Scientist: The target is a nucleotidyltransferase family protein from Actinomycetes.

Its sequence: MNLDEQPLFRSLASLDLPADDFIIAGSGPMLAHGIRSTLGDLDVVARGAAWDKALTLGTPSPAPLGYVDHIVLHSGEIEILDGWFDYDADKVIDEFEIFCGIRFAPLGKVLEWKKRLDREKDREDIEAINRYMNDGN

The starting nanobody: QVQLQESGGGLVQPGGSLRLSCAASGFTDGNSIMSWVRQAPGEGREWVSSIFLDNGRTYYADSVKGRFTIARDNVKNTLYLLMDSLKSDDTAVYYCARYPGNDRGYSWGQGTQVTVSS

Predicted complex (target, then binder):
Amino acid sequence: MNLDEQPLFRSLASLDLPADDFIIAGSGPMLAHGIRSTLGDLDVVARGAAWDKALTLGTPSPAPLGYVDHIVLHSGEIEILDGWFDYDADKVIDEFEIFCGIRFAPLGKVLEWKKRLDREKDREDIEAINRYMNDGN
Amino acid sequence: QVQLQESGGGLVQPGGSLRLSCAASGFTDGNSIMSWVRQAPGEGREWVSSIFLDNGRTYYADSVKGRFTIARDNVKNTLYLLMDSLKSDDTAVYYCARYPGNDRGYSWGQGTQVTVSS
């Protein structure tokens, strides 16, 4: 129900990342909007002090597409990336909505990214976002 | 135990073509992502291309778009990199890598040398 009661967000809060230097991407914004009730993981795009903090918590390696590095924490529950695909990381982090003091990517961007990847597991999410936005949200 | 074995490298003239192969075993296809990564002498690793095994979508670094093609043979469980219009800047050791979804890091092959020289 409340975002700050979600286990993943308590785990995120425990990392003590500087709030202005990261954004929740991937499916996280769907949870913030109530489109999903649960998530298996959080994708966190970090820069500057937030990335520096992440380097103290884990070891970076190339993300699957190779555009960026990532640090995977808490058995895969939290993935911190030093960018987002081949996009300008500062633009990604600086175009946001705020929920519970945390930056979240707008749903239009989430839709764009899921469509770009075209994974079968994202099809329900794409339909849910479209329905939510078409219903005046 | 994932095993990746690259082959098909060699010496080729500028403008030439090569096909690299990566024989893969020890995993299921599912949510895996497979990639080609290269490393020129004295340089860091440079990502070349990836393919999502669940939907077949392909991705390329800007430096190779339009010249290289990543492909997969499901029957032989083999990943390919078809390289056309080769340039001297393509000279590197080419590695096959596999990322199994939520697992950390890649499984890596031993690499195959590609040399583009007149």

Colleague: All the structures and binding changes we discuss are computed predictions, not measurements.

Scientist: Numbering each chain sequentially, what do Asp54Glu in the binder's CDR2 and Tyr99Gln in its CDR3 do?

Colleague: Predicted binding is weaker. One mutation lengthens an acid and the other trades an aromatic ring for an amide, but neither design is placed reliably on the target, so contacts offer no explanation. The starting nanobody remains the working design.

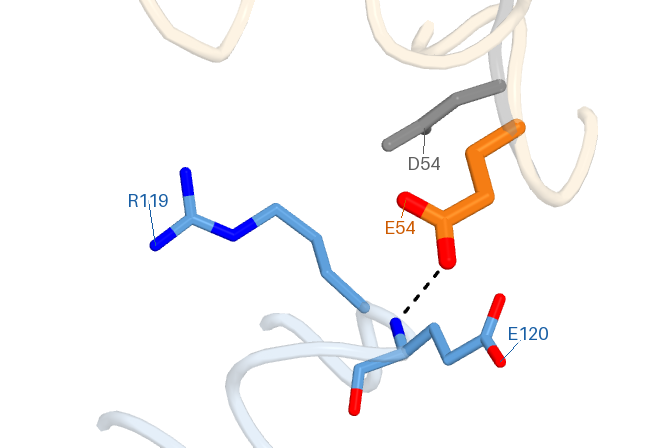
Asp54Glu near target Arg119 and Glu120, with the old side chain in gray, the new one in orange and target residues in blue. Here and below, any dashes link polar atoms that lie close in one sampled model; the text goes by what most predictions agree on, which may be fewer bonds.

Scientist: What about Arg57Lys in CDR2?

Colleague: That candidate is predicted to bind better and becomes the working design. It now has a well-defined placement, with Lys57 hydrogen-bonding to the backbone of target Arg116. Both side chains are positive, so lysine's smaller tip may be what suits this spot.

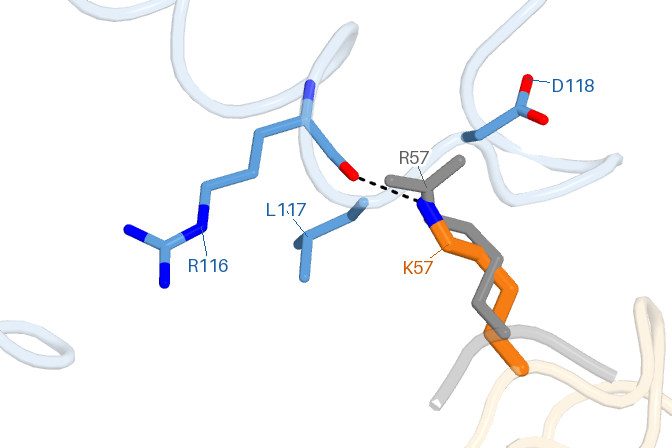
Arg57Lys beside target Arg116, Leu117 and Asp118.

Scientist: And Asp103Arg with Gly105Val, both in CDR3?

Colleague: The pair is less likely to bind, by the model, and is dropped. Binder Asp103 only grazes target Gly76, and Gly105 has no lasting contact, yet replacing them makes the whole placement uncertain. Such sparse contacts don't explain the loss.

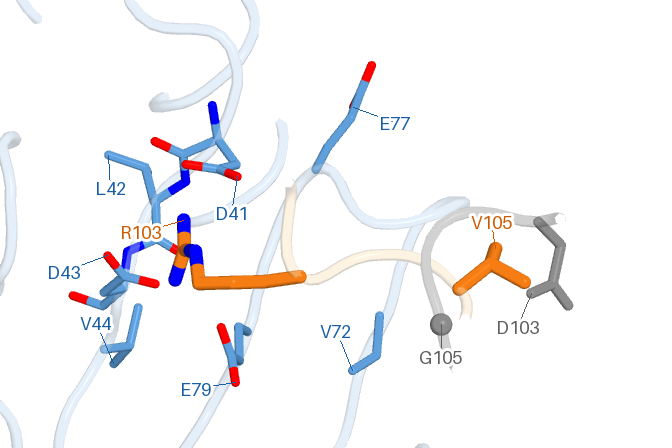
Asp103Arg and Gly105Val laid onto the earlier design's pose, near target Asp41, Asp43 and Glu79.

Scientist: How do Ser50Arg and Phe52Met in CDR2 fare alongside Gly105Ala?

Colleague: Predicted binding is far weaker, so none is kept. In the working design, Ser50 hydrogen-bonds to the backbone of target Pro64, and Phe52 rests against target Leu65, Leu117 and Arg119. The candidate has no dependable placement. Arginine may crowd serine's site, though the mutations can't be judged separately.

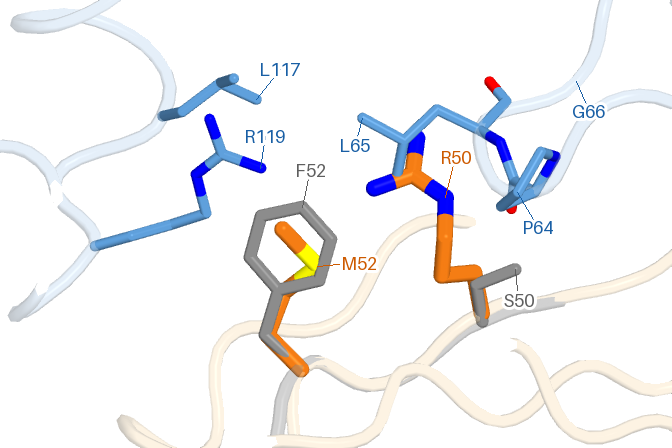
Ser50Arg and Phe52Met laid onto the earlier design's pose, near target Pro64, Leu65, Leu117 and Arg119.

Scientist: What does Asn31Asp do in CDR1?

Colleague: It strengthens predicted binding and carries forward. Asparagine only brushes target Lys121, whereas the similarly sized aspartate lies against it and forms a salt bridge. The added negative charge probably explains the gain.

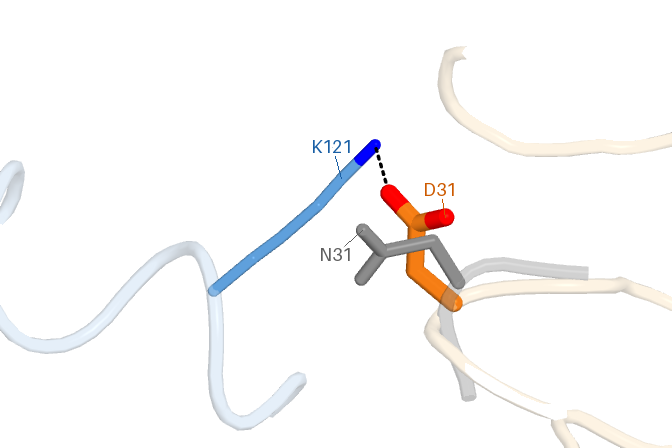
Asn31Asp next to target Lys121.

Scientist: What about Ser50Ile?

Colleague: It is predicted to bind far worse, so serine stays. Isoleucine lacks a hydroxyl to bond with the target's Pro64 backbone, and the nanobody no longer settles convincingly. Together with the arginine candidate, this suggests the position needs something small and polar.

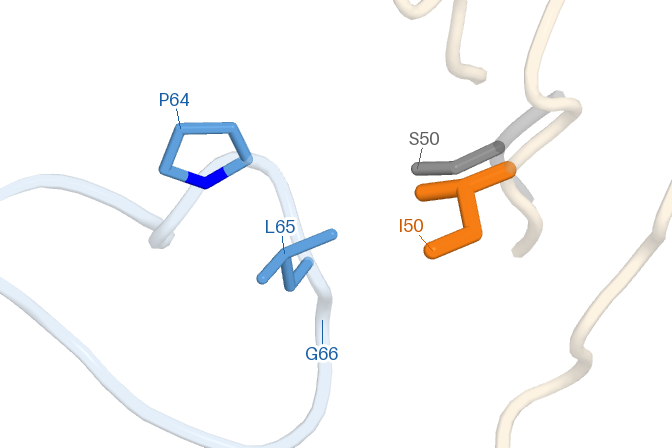
Ser50Ile beside target Pro64, Leu65 and Gly66.

Scientist: And Phe52Ile?

Colleague: Predicted binding is far stronger, and this becomes the working design. Isoleucine still meets target Leu65 and Arg119 but gives up Leu117. Elsewhere, binder Ile33 reaches target Leu65, binder Tyr99 meets target His70, and binder Tyr106 hydrogen-bonds to the target's Pro62 backbone, while binder Arg104 stops resting on target Ser75. The smaller hydrophobic side chain may let the surrounding surface seat more closely.

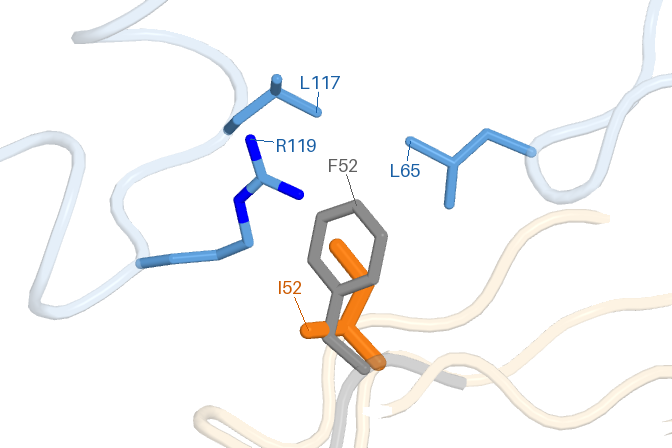
Phe52Ile among target Leu65, Leu117 and Arg119.

Scientist: What happens with Ile52Leu?

Colleague: Predicted binding is about the same. Leucine also touches target Leu65 and Arg119, so the branching seems to matter little. Isoleucine stays.

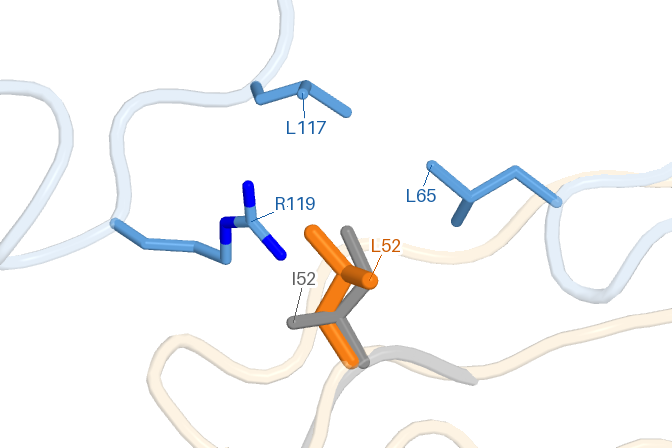
Ile52Leu among target Leu65, Leu117 and Arg119.

Scientist: How about Gly30Asp in CDR1 with Tyr99Trp?

Colleague: By the model, this candidate is more likely to bind, and both mutations are kept. Tryptophan retains tyrosine's contacts with target Pro64 and His70 and extends to Val72, while binder position 30 has no lasting contact either way. The broader ring is a plausible cause, though it isn't isolated. The gain comes despite binder Asp31 losing its salt bridge to target Lys121 and binder Asp103 approaching the like-charged target Asp41.

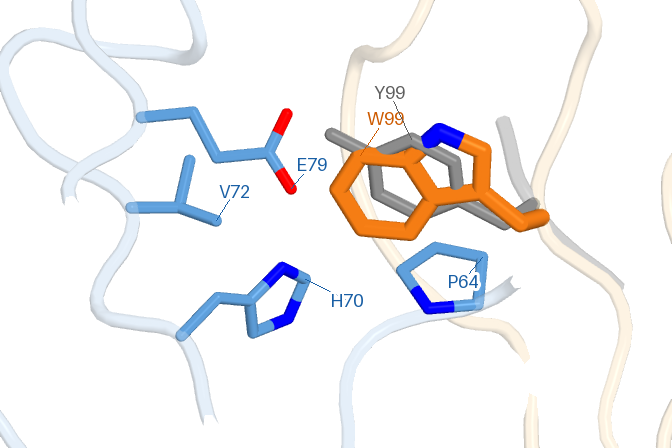
Tyr99Trp with target Pro64, His70, Val72 and Glu79.

Scientist: What do Arg104Lys and Tyr106Phe do in CDR3?

Colleague: They weaken predicted binding and are set aside. Binder position 104 trades a backbone hydrogen bond with target Ser75 for one with Gly40, and touches Gly76. Binder Phe106 lies against target Pro64 and His70 but lacks tyrosine's bonds to the backbone of Pro62 and Ala63. The missing hydroxyl may be the cost, although lysine could contribute.

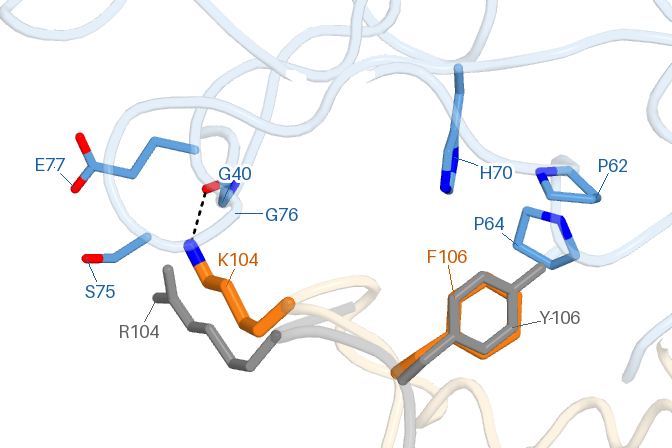
Tyr106Phe and Arg104Lys near target Gly40, Pro62, Pro64, His70, Ser75 and Gly76.

Scientist: And Asn55Tyr in CDR2 with Asp103Arg?

Colleague: That candidate is predicted to bind much worse and is dropped. Binder Arg103 replaces a likely repulsion with salt bridges to target Asp41, Asp43 and Glu79. However, binder Tyr55 leans on target Glu120 and forfeits asparagine's hydrogen bonds to the backbone of Leu117 and Asp118. Binder Tyr106 also loses target Ala63 and Pro64. These losses may outweigh the attractive charge pairing.

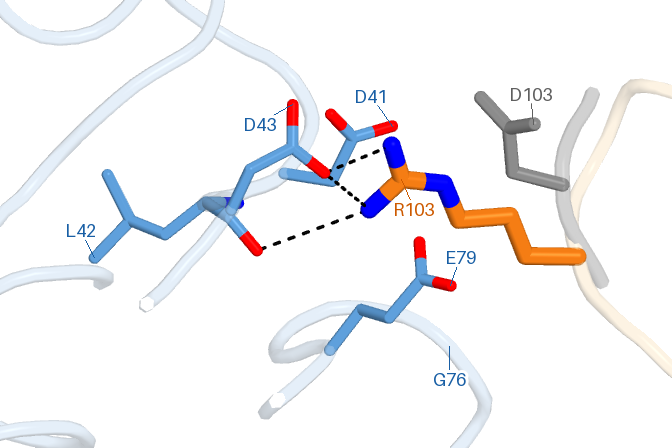
Asp103Arg with target Asp41, Asp43, Gly76 and Glu79.

Scientist: What about Lys57Glu and Tyr59Ile, both in CDR2?

Colleague: Predicted binding falls sharply, so neither stays. Binder Glu57 only skims target Leu117 and cannot donate lysine's hydrogen bond to the Arg116 backbone. Binder position 59 shifts from target Leu65 to Tyr67, which binder Trp47 no longer touches. Either the charge reversal or the altered packing could be responsible.

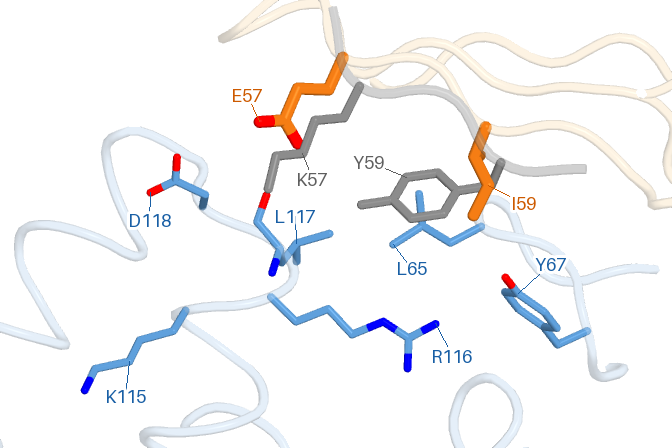
Tyr59Ile and Lys57Glu near target Leu65, Tyr67, Arg116 and Leu117.

Scientist: How does Gly105His fare?

Colleague: It is about as likely to bind, by the model, and glycine stays. Neither residue engages the target consistently. Binder Arg104 gains salt bridges to target Asp41 and Asp43, while hydrogen bonds to the target's Ser75 and Ala63 backbone disappear, perhaps an even trade.

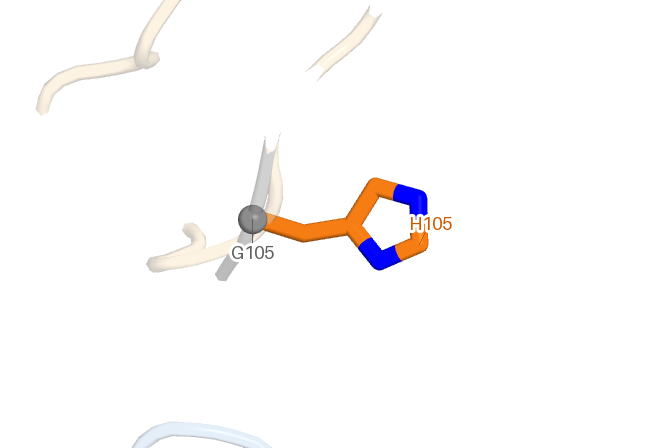
Gly105His, with no target residue close enough to draw.

Scientist: And Thr28Ile in CDR1?

Colleague: Predicted binding is essentially unchanged, so the working design stands. Neither side chain holds on to the target. Binder Arg104 loses its bond to the target's Ser75 backbone at no apparent cost.

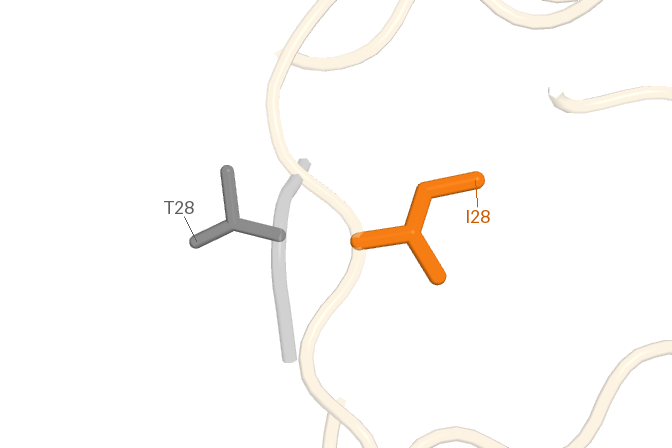
Thr28Ile, with no target residue near enough to show.

Scientist: What does Ile52Leu do now that the binder carries Asp30 and Trp99?

Colleague: It is again predicted to bind about equally well, and isoleucine remains. Leucine keeps target Arg119, but both it and binder Tyr59 lose target Leu65, suggesting some tolerance in this packing.

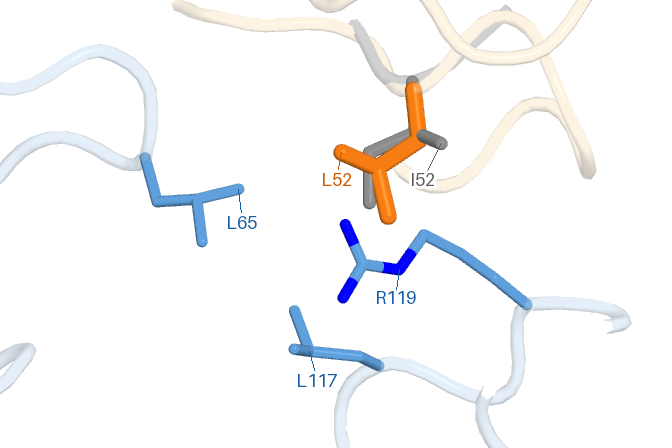
Ile52Leu beside target Leu65, Leu117 and Arg119.

Scientist: What about Asp54Tyr, Lys57Ile and Arg104Leu together?

Colleague: The model makes this candidate far less likely to bind, and it is dropped. Binder Tyr54 spreads over target Arg119, Glu120 and Arg123, hydrogen-bonding to Arg123. But the mutated positions lose their respective bonds to the backbone of target Glu120, Arg116 and Ser75. The added packing seems a poor substitute, though no single mutation can be blamed.

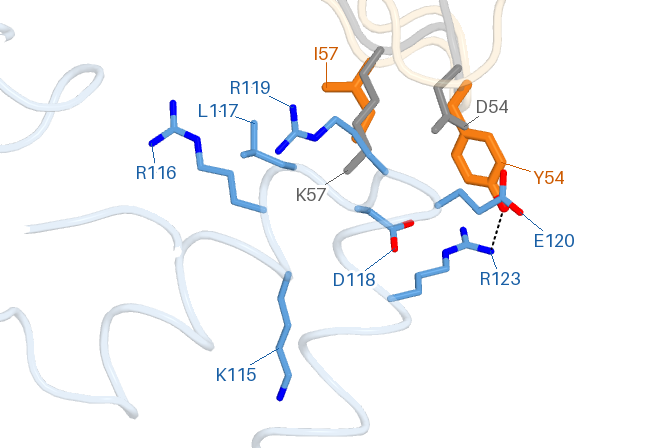
Asp54Tyr and Lys57Ile near target Arg116, Leu117, Arg119, Glu120 and Arg123.

Scientist: And Thr28Ile with Pro100Asp and Gly101Asp in CDR3?

Colleague: Predicted binding is stronger, and all three enter the working design. Binder Asp101 forms a salt bridge with target Lys121, which glycine scarcely reaches. Binder Arg104 pairs with target Asp41 and Asp43, and binder Asp103 no longer sits close to Asp41, although bonds to the target's Ser75 and Ala63 backbone go. Binder positions 28 and 100 make no lasting contact. Since Thr28Ile alone is neutral, the aspartates probably matter more, perhaps through better charge matching.

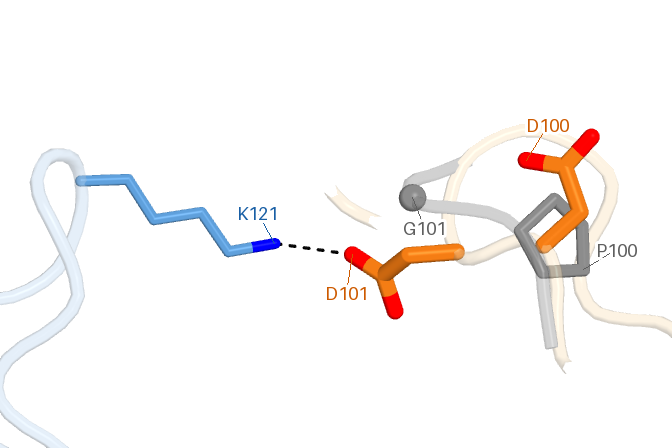
Gly101Asp and Pro100Asp with target Lys121.

Scientist: How about Ile52Leu and Leu53Val in CDR2, plus Gly105Glu?

Colleague: Predicted binding hardly moves, so they aren't adopted. Binder Leu52 keeps target Arg119, while it and binder Tyr59 again lose target Leu65. Binder positions 53 and 105 have no persistent contact before or after.

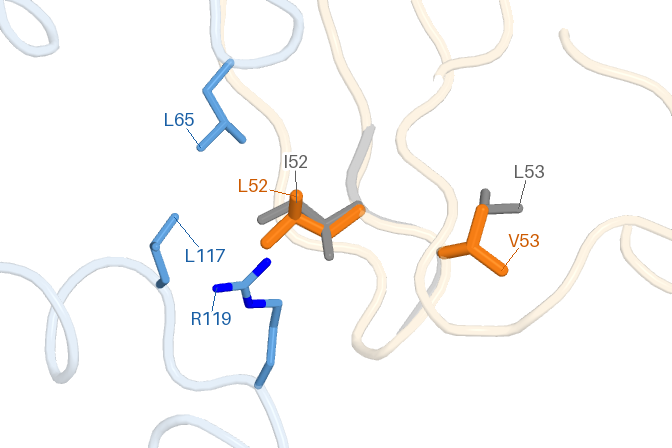
Ile52Leu and Leu53Val near target Leu65, Leu117 and Arg119.

Scientist: Which design comes out best overall?

Colleague: The one carrying Thr28Ile, Gly30Asp, Asn31Asp, Phe52Ile, Arg57Lys, Tyr99Trp, Pro100Asp and Gly101Asp. It is predicted to bind far better than the start, with a confidently modelled interface.

Its sequence: QVQLQESGGGLVQPGGSLRLSCAASGFIDDDSIMSWVRQAPGEGREWVSSIILDNGKTYYADSVKGRFTIARDNVKNTLYLLMDSLKSDDTAVYYCARWDDNDRGYSWGQGTQVTVSS

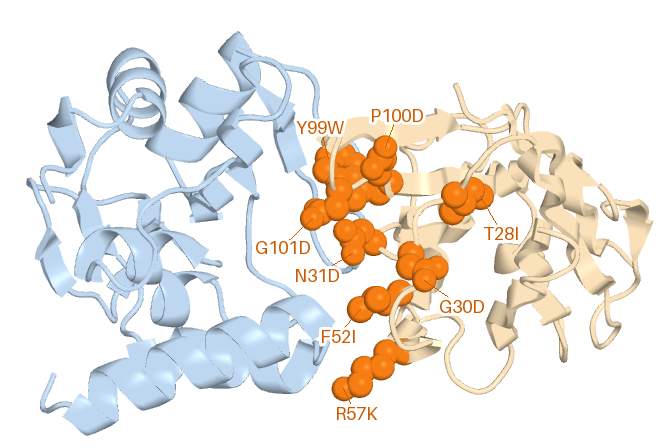
The whole final complex, with the target pale blue, the binder pale orange and side chains that differ from the start as orange spheres.

Scientist: So what does this target want from a binder?

Colleague: The predictions favor a close fit around the target loop from Pro62 to Tyr67. The binder's Ile33, Tyr59 and framework residues Val37, Arg45 and Trp47 line it, while Ser35, Ser50 and Tyr106 hydrogen-bond to its backbone. The clearest preferences are a small, polar serine at binder position 50 and isoleucine or leucine at 52. A large aromatic at 99 also appears to suit target Pro64, His70 and Val72.

Along the target backbone from Arg116 to Glu120, they favor the hydrogen-bonding binder residues Asp54, Asn55 and Lys57. Complementary charges complete the interface: an acid facing target Lys121, supplied in the end by binder Asp101, and binder Arg104 facing target Asp41, Asp43 and Glu79. Binder positions 28 and 105 look comparatively tolerant.

The predictions argue against bulk at binder position 50, phenylalanine at 52 and arginine at 57. With less certainty, because those mutations come in combinations, they also discourage giving up the hydrogen bonds at 54, 55, 57 and 106, even in exchange for extra packing or salt bridges.